# Fitting a helical minibinder to a bacterial NUDIX protein

The surface this binder covers on its target, a bacterial NUDIX domain-containing protein, spans several strands, an exposed loop and the end of a helix. The binder, 65 residues long, lays two helices across it. Every structure here is computed, and every reported effect rests on a prediction model's rating of the interface, not on measurement.

Target: MSTRQYPSRPFVGVGGIVFIDGRVVLVKRRHEPLAGQWSLPGGAIELGETLHEGLRRELREEIGIETSVGPLVELFDRITHDTEGRVRYHYVLADYLCHHLSGELRPGSDAEAVALADPADLSSYAVTKTATAVIRRAVDLAVQGESPGSHRDR

Starting binder: NEEEENELDQALLIAINAAFFLTRRALRRAEGSGGDEDAEAFLRKILRFLARPASRVRRRIRRRQ

Co-folded model of the target and the binder:
Amino acid sequence: MSTRQYPSRPFVGVGGIVFIDGRVVLVKRRHEPLAGQWSLPGGAIELGETLHEGLRRELREEIGIETSVGPLVELFDRITHDTEGRVRYHYVLADYLCHHLSGELRPGSDAEAVALADPADLSSYAVTKTATAVIRRAVDLAVQGESPGSHRDR
Amino acid sequence: NEEEENELDQALLIAINAAFFLTRRALRRAEGSGGDEDAEAFLRKILRFLARPASRVRRRIRRRQ
């Protein structure tokens, strides 16, 4: 994994909120900056990929499953600064609901572990605050009965 | 057409997962309110029941790929 510190431009990343029987898939990160922390599976898209293509590839690589990409849940900035105020990391992140289609969950080379977690009880995993918020938003959207892009929801 | 069928099946998976979320929330309330054993048993039965439709819908989407 190459460092993405001090970039000349923002990176575009994708994350997948994969629910399997009402539990969300989490990955334990193997590499810095988040080594040892649980978060949503995903990663940076590659040149020439759409967001959906990159997400399906990342889910296949990181957790071993084929998925169908559903609606966008959240689009947000992740910007971190060093102690001198310089931008150390800059990502634009798109998190999508995803549906498990086939394959058995297993950690890929970039993930230390994979787990299925109850979205109402994430505290035992020390999930990042951002991931917790996005997961809760996805649950709320599903429970409220909103149709977050069942057809042509732009 | 296959795109419309996949969109409907995705919406159905979202609805089934919502049912899981609500049923687990109700189960936590039943456990916390002094242990209503009949309510807990009923809600655990619902959770087991929900898994079958989820699997059927996932297989339908996969067959269209």

Each step makes replacements in the parent sequence, the best design so far, and is compared with it. Residues belong to the binder unless assigned to the target.

## Step 1: E3N/L22Q

In the first helix, Glu3 has no steady partner and Leu22 rests against target Val143. What happens with asparagine and glutamine there?

Result: Predicted affinity is far lower, and the parent sequence stays. The variant cannot be placed reliably. A polar amide may suit the greasy valine poorly, though the two replacements cannot be separated.

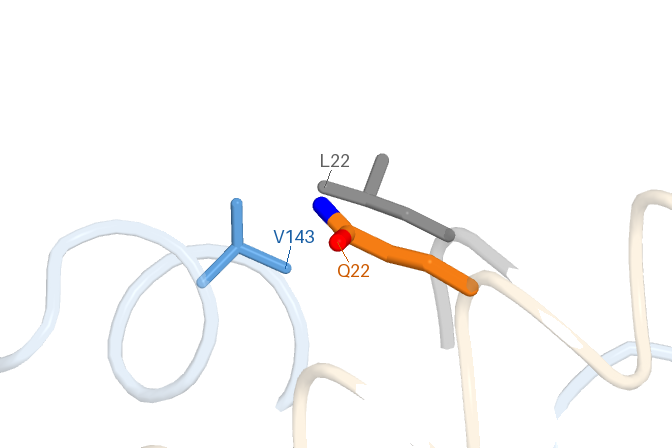
L22Q beside target Val143, with the old side chain gray, the new one orange and target residues blue. In every panel, a dashed line is a polar contact in that particular model; the description keeps to bonds found in a majority of the models.

## Step 2: A18T/L22F

Ala18 sits against Ala142 and Val143 of the target helix, and Leu22 shares that valine. How do threonine and phenylalanine fare?

Result: The variant scores far below the parent sequence and is dropped. Its position on the target is uncertain. Both side chains are larger, so crowding is plausible.

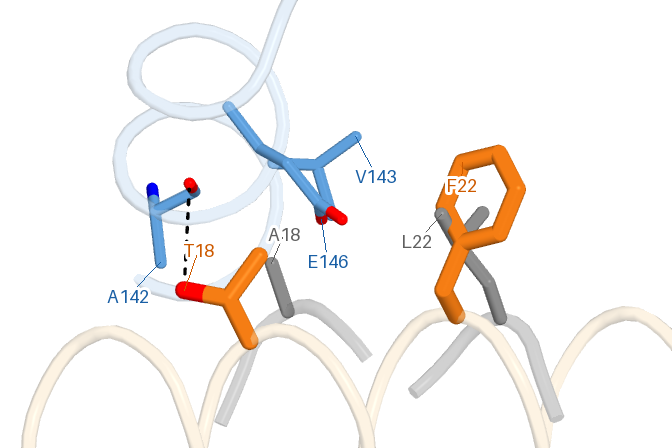
A18T/L22F near target Ala142, Val143 and Glu146.

## Step 3: K45R/R58K

In the second helix, Lys45 has no regular contact, while Arg58 forms a salt bridge with target Asp21 and touches target His100. What if lysine and arginine trade places?

Result: Predicted affinity is higher, and both replacements carry forward. Lys58 gives up the bridge but hydrogen-bonds to target His100 and lies against target Leu101. Arg45 makes no steady contact, and Ile14 loses target Pro71 and Leu97. Lysine's fit along the strand may explain the gain, but it is not tested alone.

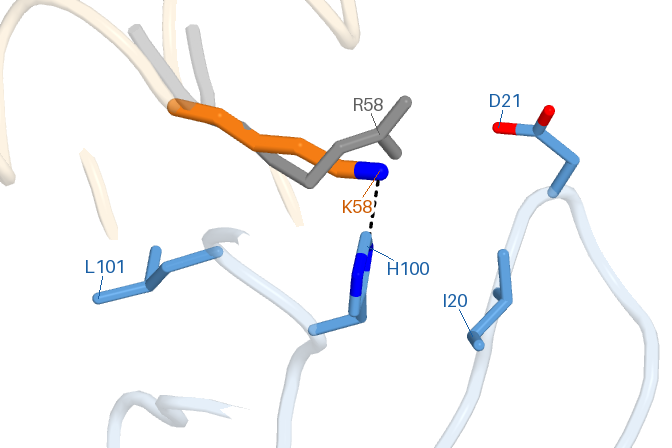
R58K with target Asp21, His100 and Leu101.

## Step 4: F20I/A51L

Phe20 covers Asp21 and Gly22 of the target loop, and Ala51, in the second helix, grazes that aspartate. What do isoleucine and leucine do here?

Result: This is expected to be a much weaker binder, so it is discarded. No dependable binding arrangement emerges. The flat ring may cover the loop better, and leucine offers a carboxylate no polar partner.

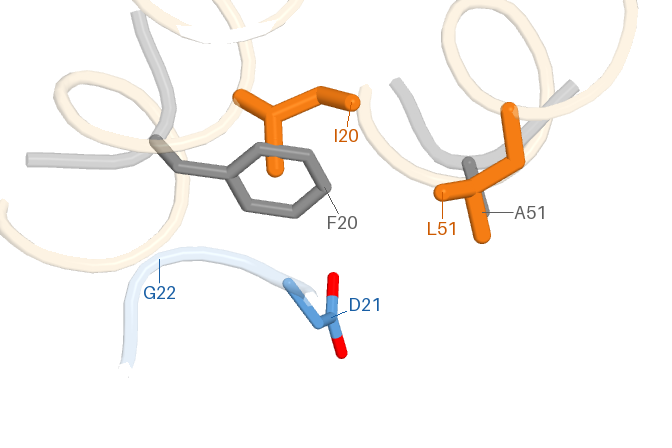
F20I/A51L beside target Asp21 and Gly22.

## Step 5: L22M/R24L

Leu22 now only brushes target Val143. Arg24 hydrogen-bonds to the backbone of target Asp21 and Gly22, while lying against the like-charged target Arg23. How do methionine and leucine compare?

Result: Predicted affinity falls sharply, and neither is kept. The placement is unreliable. Leucine removes a possible repulsion but cannot make arginine's hydrogen bonds, and methionine may contribute to the loss too.

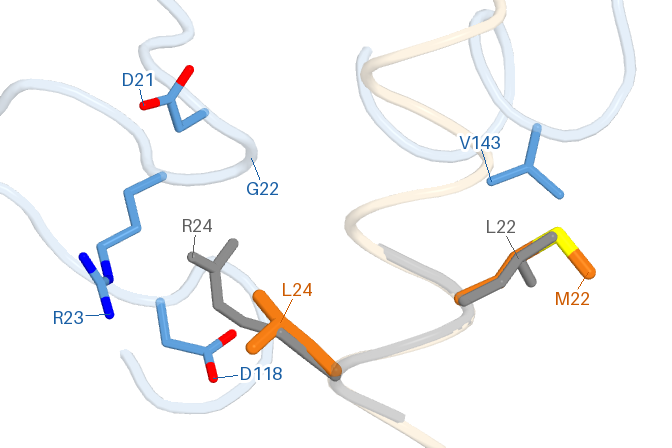
L22M/R24L laid onto the earlier design's pose, near target Asp21, Gly22, Arg23 and Val143.

## Step 6: A15K/F21I

Ala15 has no steady partner, while Phe21 reaches target Phe19, Gly22, Pro119, Val139, Ala142 and Val143. What follows from lysine at 15 and isoleucine at 21?

Result: The variant scores above the parent sequence and succeeds it. Lys15 hydrogen-bonds to the backbone of target Ala142, and Ile21 retains target Phe19, Gly22 and Val139. Asn17 gains a backbone bond to target Asp21, while Arg24 loses its bond to target Gly22. Lysine may cap the target helix, whose end exposes carbonyl oxygens, and the compact isoleucine may let the binder settle differently.

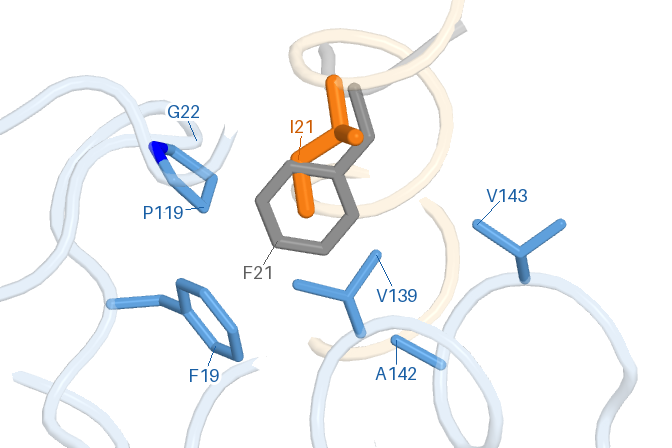
F21I among target Phe19, Gly22, Pro119, Val139, Ala142 and Val143.

## Step 7: N17H/K58E

Asn17 touches target Phe19 and hydrogen-bonds to the backbone of target Asp21 and Gly22. Lys58 bonds to target His100. What changes with histidine and glutamate?

Result: Predicted affinity is lower, leaving the parent sequence in place. His17 still touches target Phe19, and Glu58 lies against target His100 and Leu101, but their hydrogen bonds vanish, as does that of Lys15. Those losses probably matter.

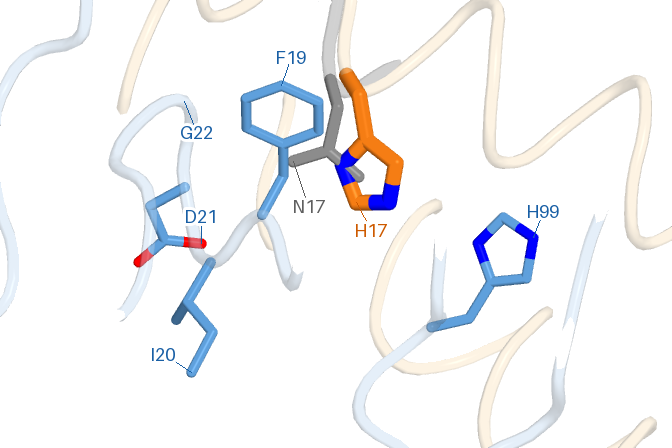
N17H near target Phe19, Asp21, Gly22 and His99.

## Step 8: N17E/A51R

Asn17 bonds to the target loop's backbone, and Ala51 currently has no steady contact. What is the effect of glutamate at 17 and arginine at 51?

Result: This is expected to be a stronger binder and becomes the parent sequence. Glu17 keeps both backbone bonds and adds contact with target Ile20, while Arg51 forms a salt bridge with target Asp21. Gln10 loses its bond to target Ser68. A carboxylate suits backbone NH groups, and arginine may offset the repulsion between Glu17 and the nearby aspartate, so the pair could work together.

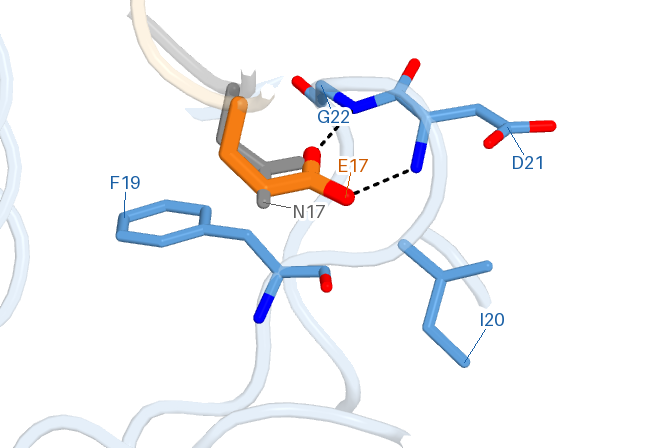
N17E with target Phe19, Ile20, Asp21 and Gly22.

## Step 9: A18R/F20L

Ala18 meets target Ala142 and Val143, and Phe20 lies over target Asp21 and Gly22. How does the interface respond to arginine and leucine?

Result: The variant scores far below the parent sequence and is set aside. Arg18 keeps alanine's partners, but Leu20 loses target Gly22, and Glu17 loses target Ile20 and its bond to target Asp21. New polar contacts, including a bridge from Arg24 to that aspartate, apparently fail to compensate for a disturbed fit.

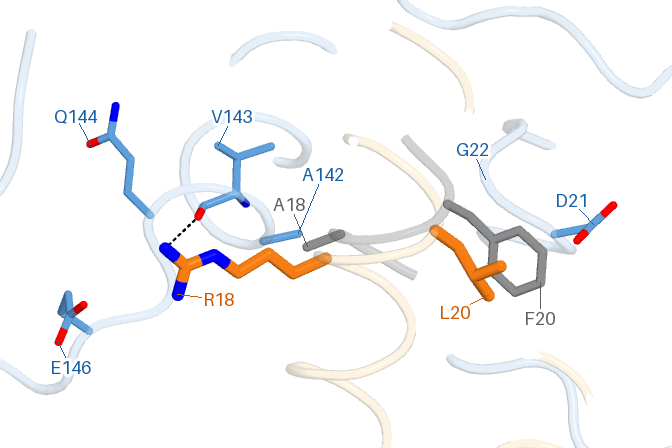
A18R/F20L near target Asp21, Gly22, Ala142 and Val143.

## Step 10: I14T/F20I

Ile14 nestles among target Pro71, His99 and Ala142, while Phe20 covers the target loop. What comes of threonine and isoleucine?

Result: Predicted affinity is lower, and the parent sequence stands. Thr14 hydrogen-bonds to target His99 but loses target Pro71, and Ile20 keeps both loop contacts. This partly nonpolar hollow may favor filling over an extra hydrogen bond.

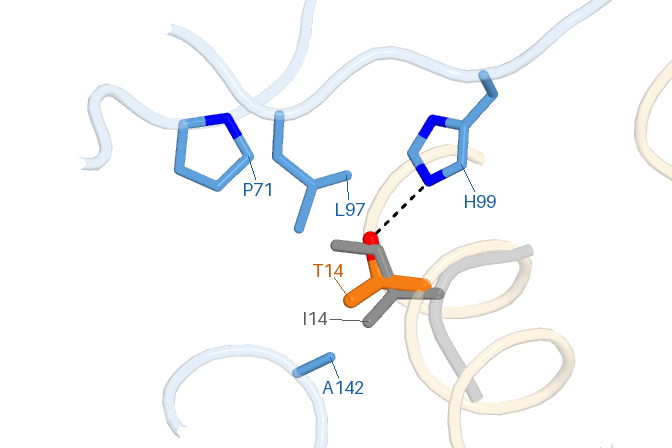
I14T among target Pro71, Leu97, His99 and Ala142.

## Step 11: L13E/L22S

Leu13 leans on target His99, and Leu22 on target Val143. What if they become glutamate and serine?

Result: A much weaker binder is expected, and the pair is rejected. The model finds no convincing placement. Both replacements strip away nonpolar surface, a likely cost, although the losses with phenylalanine and methionine at 22 suggest shape matters too.

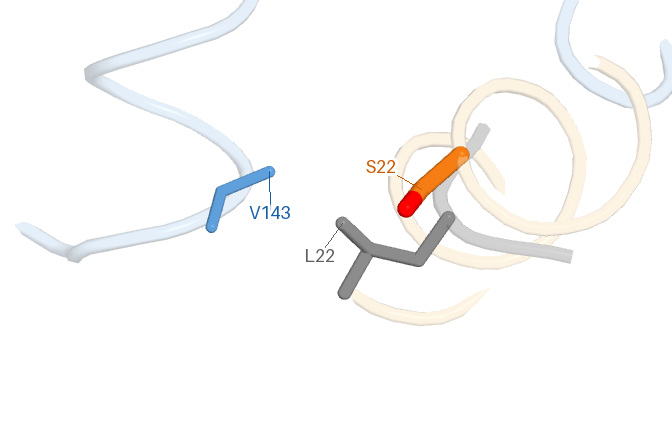
L22S laid onto the earlier design's pose, beside target Val143.

## Step 12: I14V/R62L

Ile14 contacts target Pro71, His99 and Ala142. Arg62 hydrogen-bonds to the backbone of target Leu101 and touches it and target Ser102. How do valine and leucine perform?

Result: The variant scores below the parent sequence and is not retained. Val14, like threonine, misses target Pro71. Leu62 keeps only nonpolar contact with target Leu101. Shorter reach at either site could be responsible.

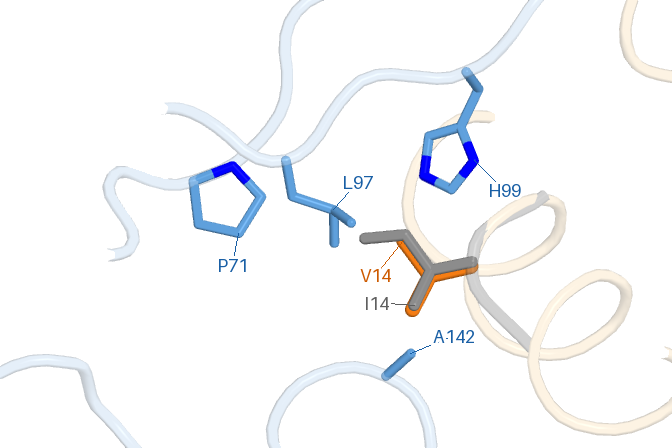
I14V among target Pro71, Leu97, His99 and Ala142.

## Step 13: E17Y/R24K

Glu17 bonds to the backbone of target Asp21 and Gly22, and Arg24 to that of target Asp21. What do tyrosine and lysine bring?

Result: Predicted affinity is much lower, so the parent sequence remains. Tyr17 still touches target Phe19 but bonds to target His99 instead. Lys24 touches target Gly22 and stays near the positive target Arg23. Neither bonds to the loop backbone, which probably removes an important anchor.

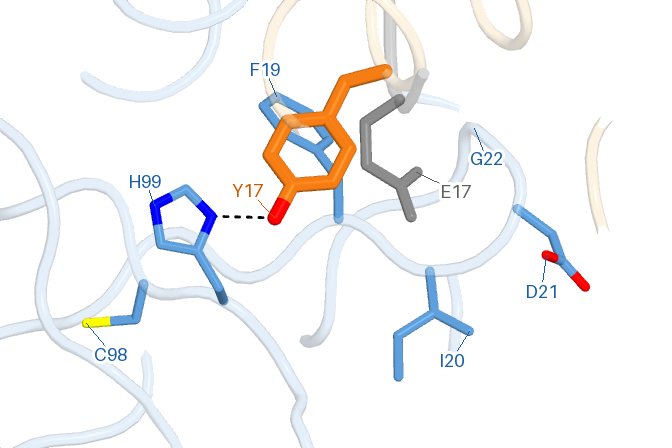
E17Y near target Phe19, Asp21, Gly22 and His99.

## Step 14: R24L/R51Q

Both arginines engage target Asp21, Arg24 through its backbone and Arg51 by a salt bridge. What happens with uncharged leucine and glutamine?

Result: This is expected to be a weaker binder and goes no further. Leu24 rests against target Gly22 and Arg23, Gln51 makes a neutral hydrogen bond to target Asp21, and Glu17 loses its bond to that residue. Gln10 and Lys58 gain bonds elsewhere, but the looser hold on the loop seems to outweigh them.

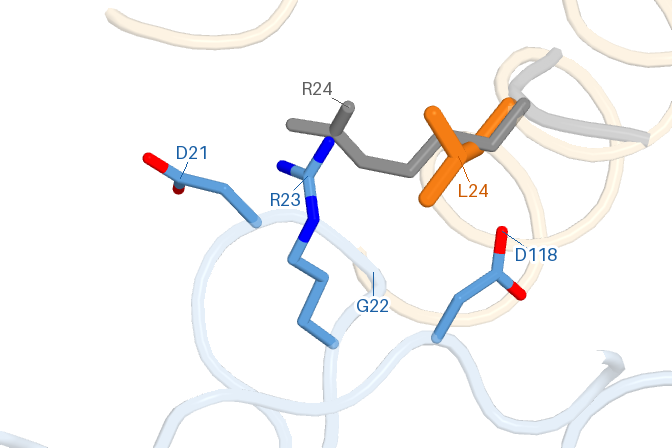
R24L with target Asp21, Gly22, Arg23 and Asp118.

## Step 15: L13N/R24K

Leu13 lies against target His99, and Arg24 bonds to the target loop. How do asparagine and lysine compare?

Result: The variant scores well below the parent sequence, a large loss, and is dropped. Its pose is uncertain. Asparagine gives up nonpolar cover of the histidine, and lysine keeps the charge but may not reproduce arginine's bonding geometry.

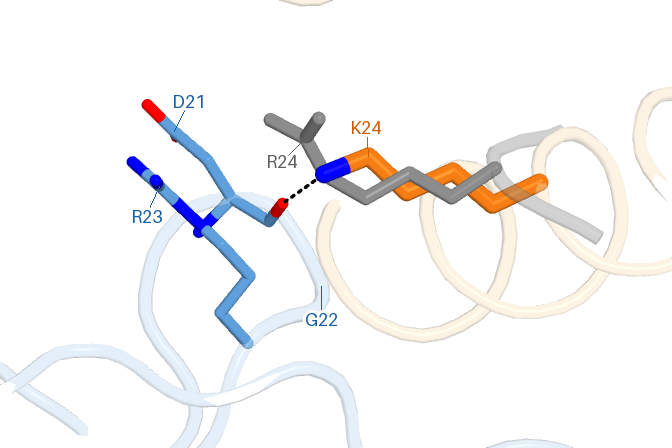
R24K near target Asp21, Gly22 and Arg23.

## Step 16: I21K/R62Y

Ile21 sits among target Phe19, Gly22 and Val139, while Arg62 holds the backbone of target Leu101. What results from lysine and tyrosine?

Result: Predicted affinity is far lower, and neither is adopted. No trustworthy complex is modelled. A charge in the nonpolar site around position 21 would be costly, though tyrosine may share the blame.

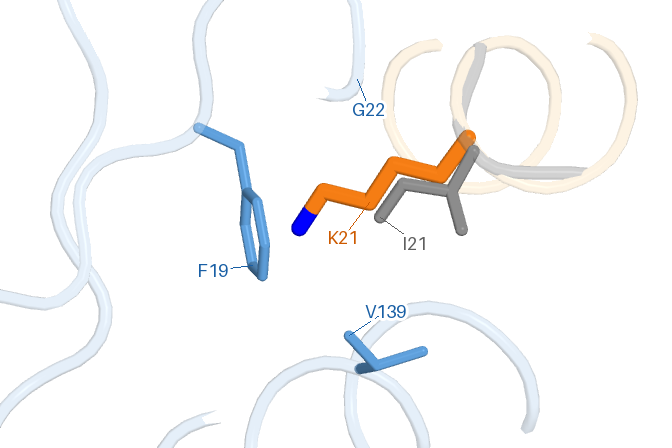
I21K laid onto the earlier design's pose, among target Phe19, Gly22 and Val139.

## Step 17: E17R/I21L

Glu17 and Ile21 both touch target Phe19, and the glutamate also bonds to the target loop. What about arginine and leucine?

Result: The design is expected to be a far weaker binder, and the parent sequence holds. The binder has no reliable position. Arginine's side chain cannot accept hydrogen bonds from backbone NH groups, and leucine's different branching may also matter.

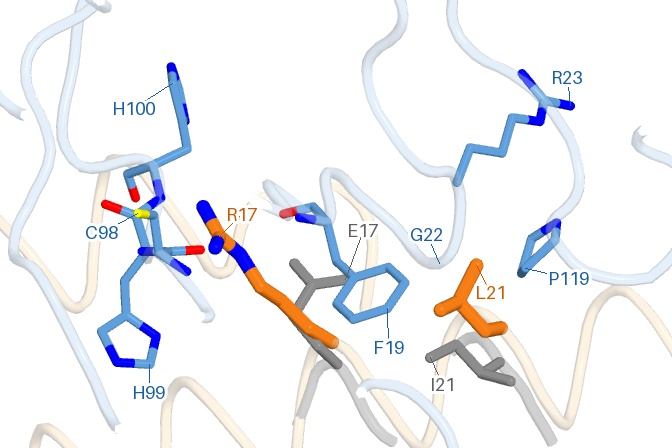
E17R/I21L laid onto the earlier design's pose, near target Phe19, Gly22 and His99.

## Step 18: K15P/E31Q

Lys15 bonds to the backbone of target Ala142, while Glu31 has no steady partner. What do proline and glutamine change?

Result: The variant scores below the parent sequence and is not kept. Neither new residue contacts the target steadily, and Gln10 and Ile14 lose target His99. Proline removes the lysine's bond and may distort the first helix.

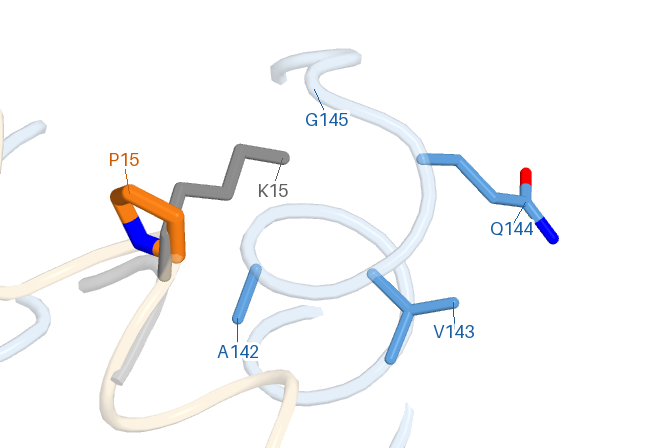
K15P near target Ala142, Val143, Gln144 and Gly145.

## Step 19: E17V/R62L

Glu17 bonds to the target loop, and Arg62 to target Leu101. How do valine and leucine fare in their places?

Result: Predicted affinity drops steeply, and the parent sequence is unchanged. The placement is unreliable. Neither side chain can hydrogen-bond, and since R62L accompanied a smaller loss in step 12, valine at 17 probably adds to the damage.

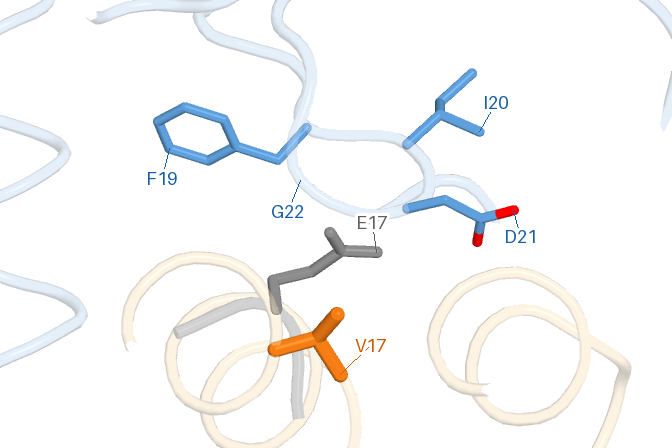
E17V laid onto the earlier design's pose, near target Phe19, Ile20, Asp21 and Gly22.

## What does this target want from a binder?

The best design comes from step 8 and carries A15K/N17E/F21I/K45R/A51R/R58K. Its predicted affinity is far higher than the starting binder's, and its interface is modelled with confidence.

Final binder: NEEEENELDQALLIKIEAAFILTRRALRRAEGSGGDEDAEAFLRRILRFLRRPASRVKRRIRRRQ

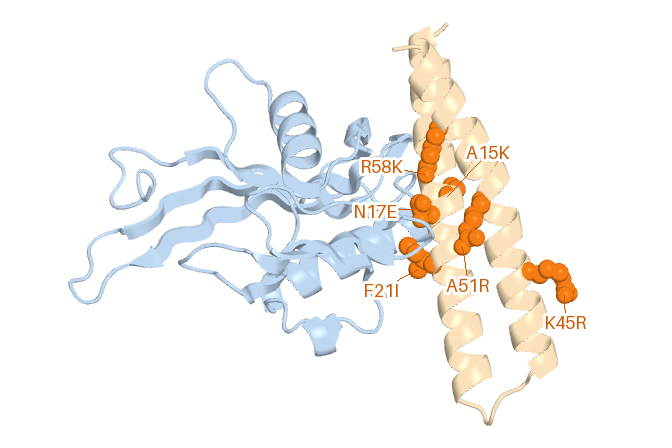
The final complex, with the target pale blue, the binder pale orange and side chains that differ from the start as orange spheres.

Because replacements came in pairs, preferences at single positions are inferences. The predictions favor a polar grip on the target's Asp21–Gly22 loop: a hydrogen-bond acceptor such as glutamate at 17, arginine at 24 for the backbone, and arginine at 51 for the carboxylate, with Phe20 lying over the loop.

Beside this, they favor closely fitted nonpolar side chains: Leu13 and Ile14 at target His99, Ile21 at target Phe19 and Val139, and a small Ala18 with Leu22 at target Val143. Long, basic side chains suit the edges, with Lys15 at the target helix's end, Arg28 at target Asp118, and Lys58 and Arg62 along target His100 to Ser102.

The predictions argue against polar replacements at 13, 21 and 22, added bulk at 18, shorter side chains at 14, proline at 15, and giving up hydrogen bonds to the loop backbone for contacts elsewhere.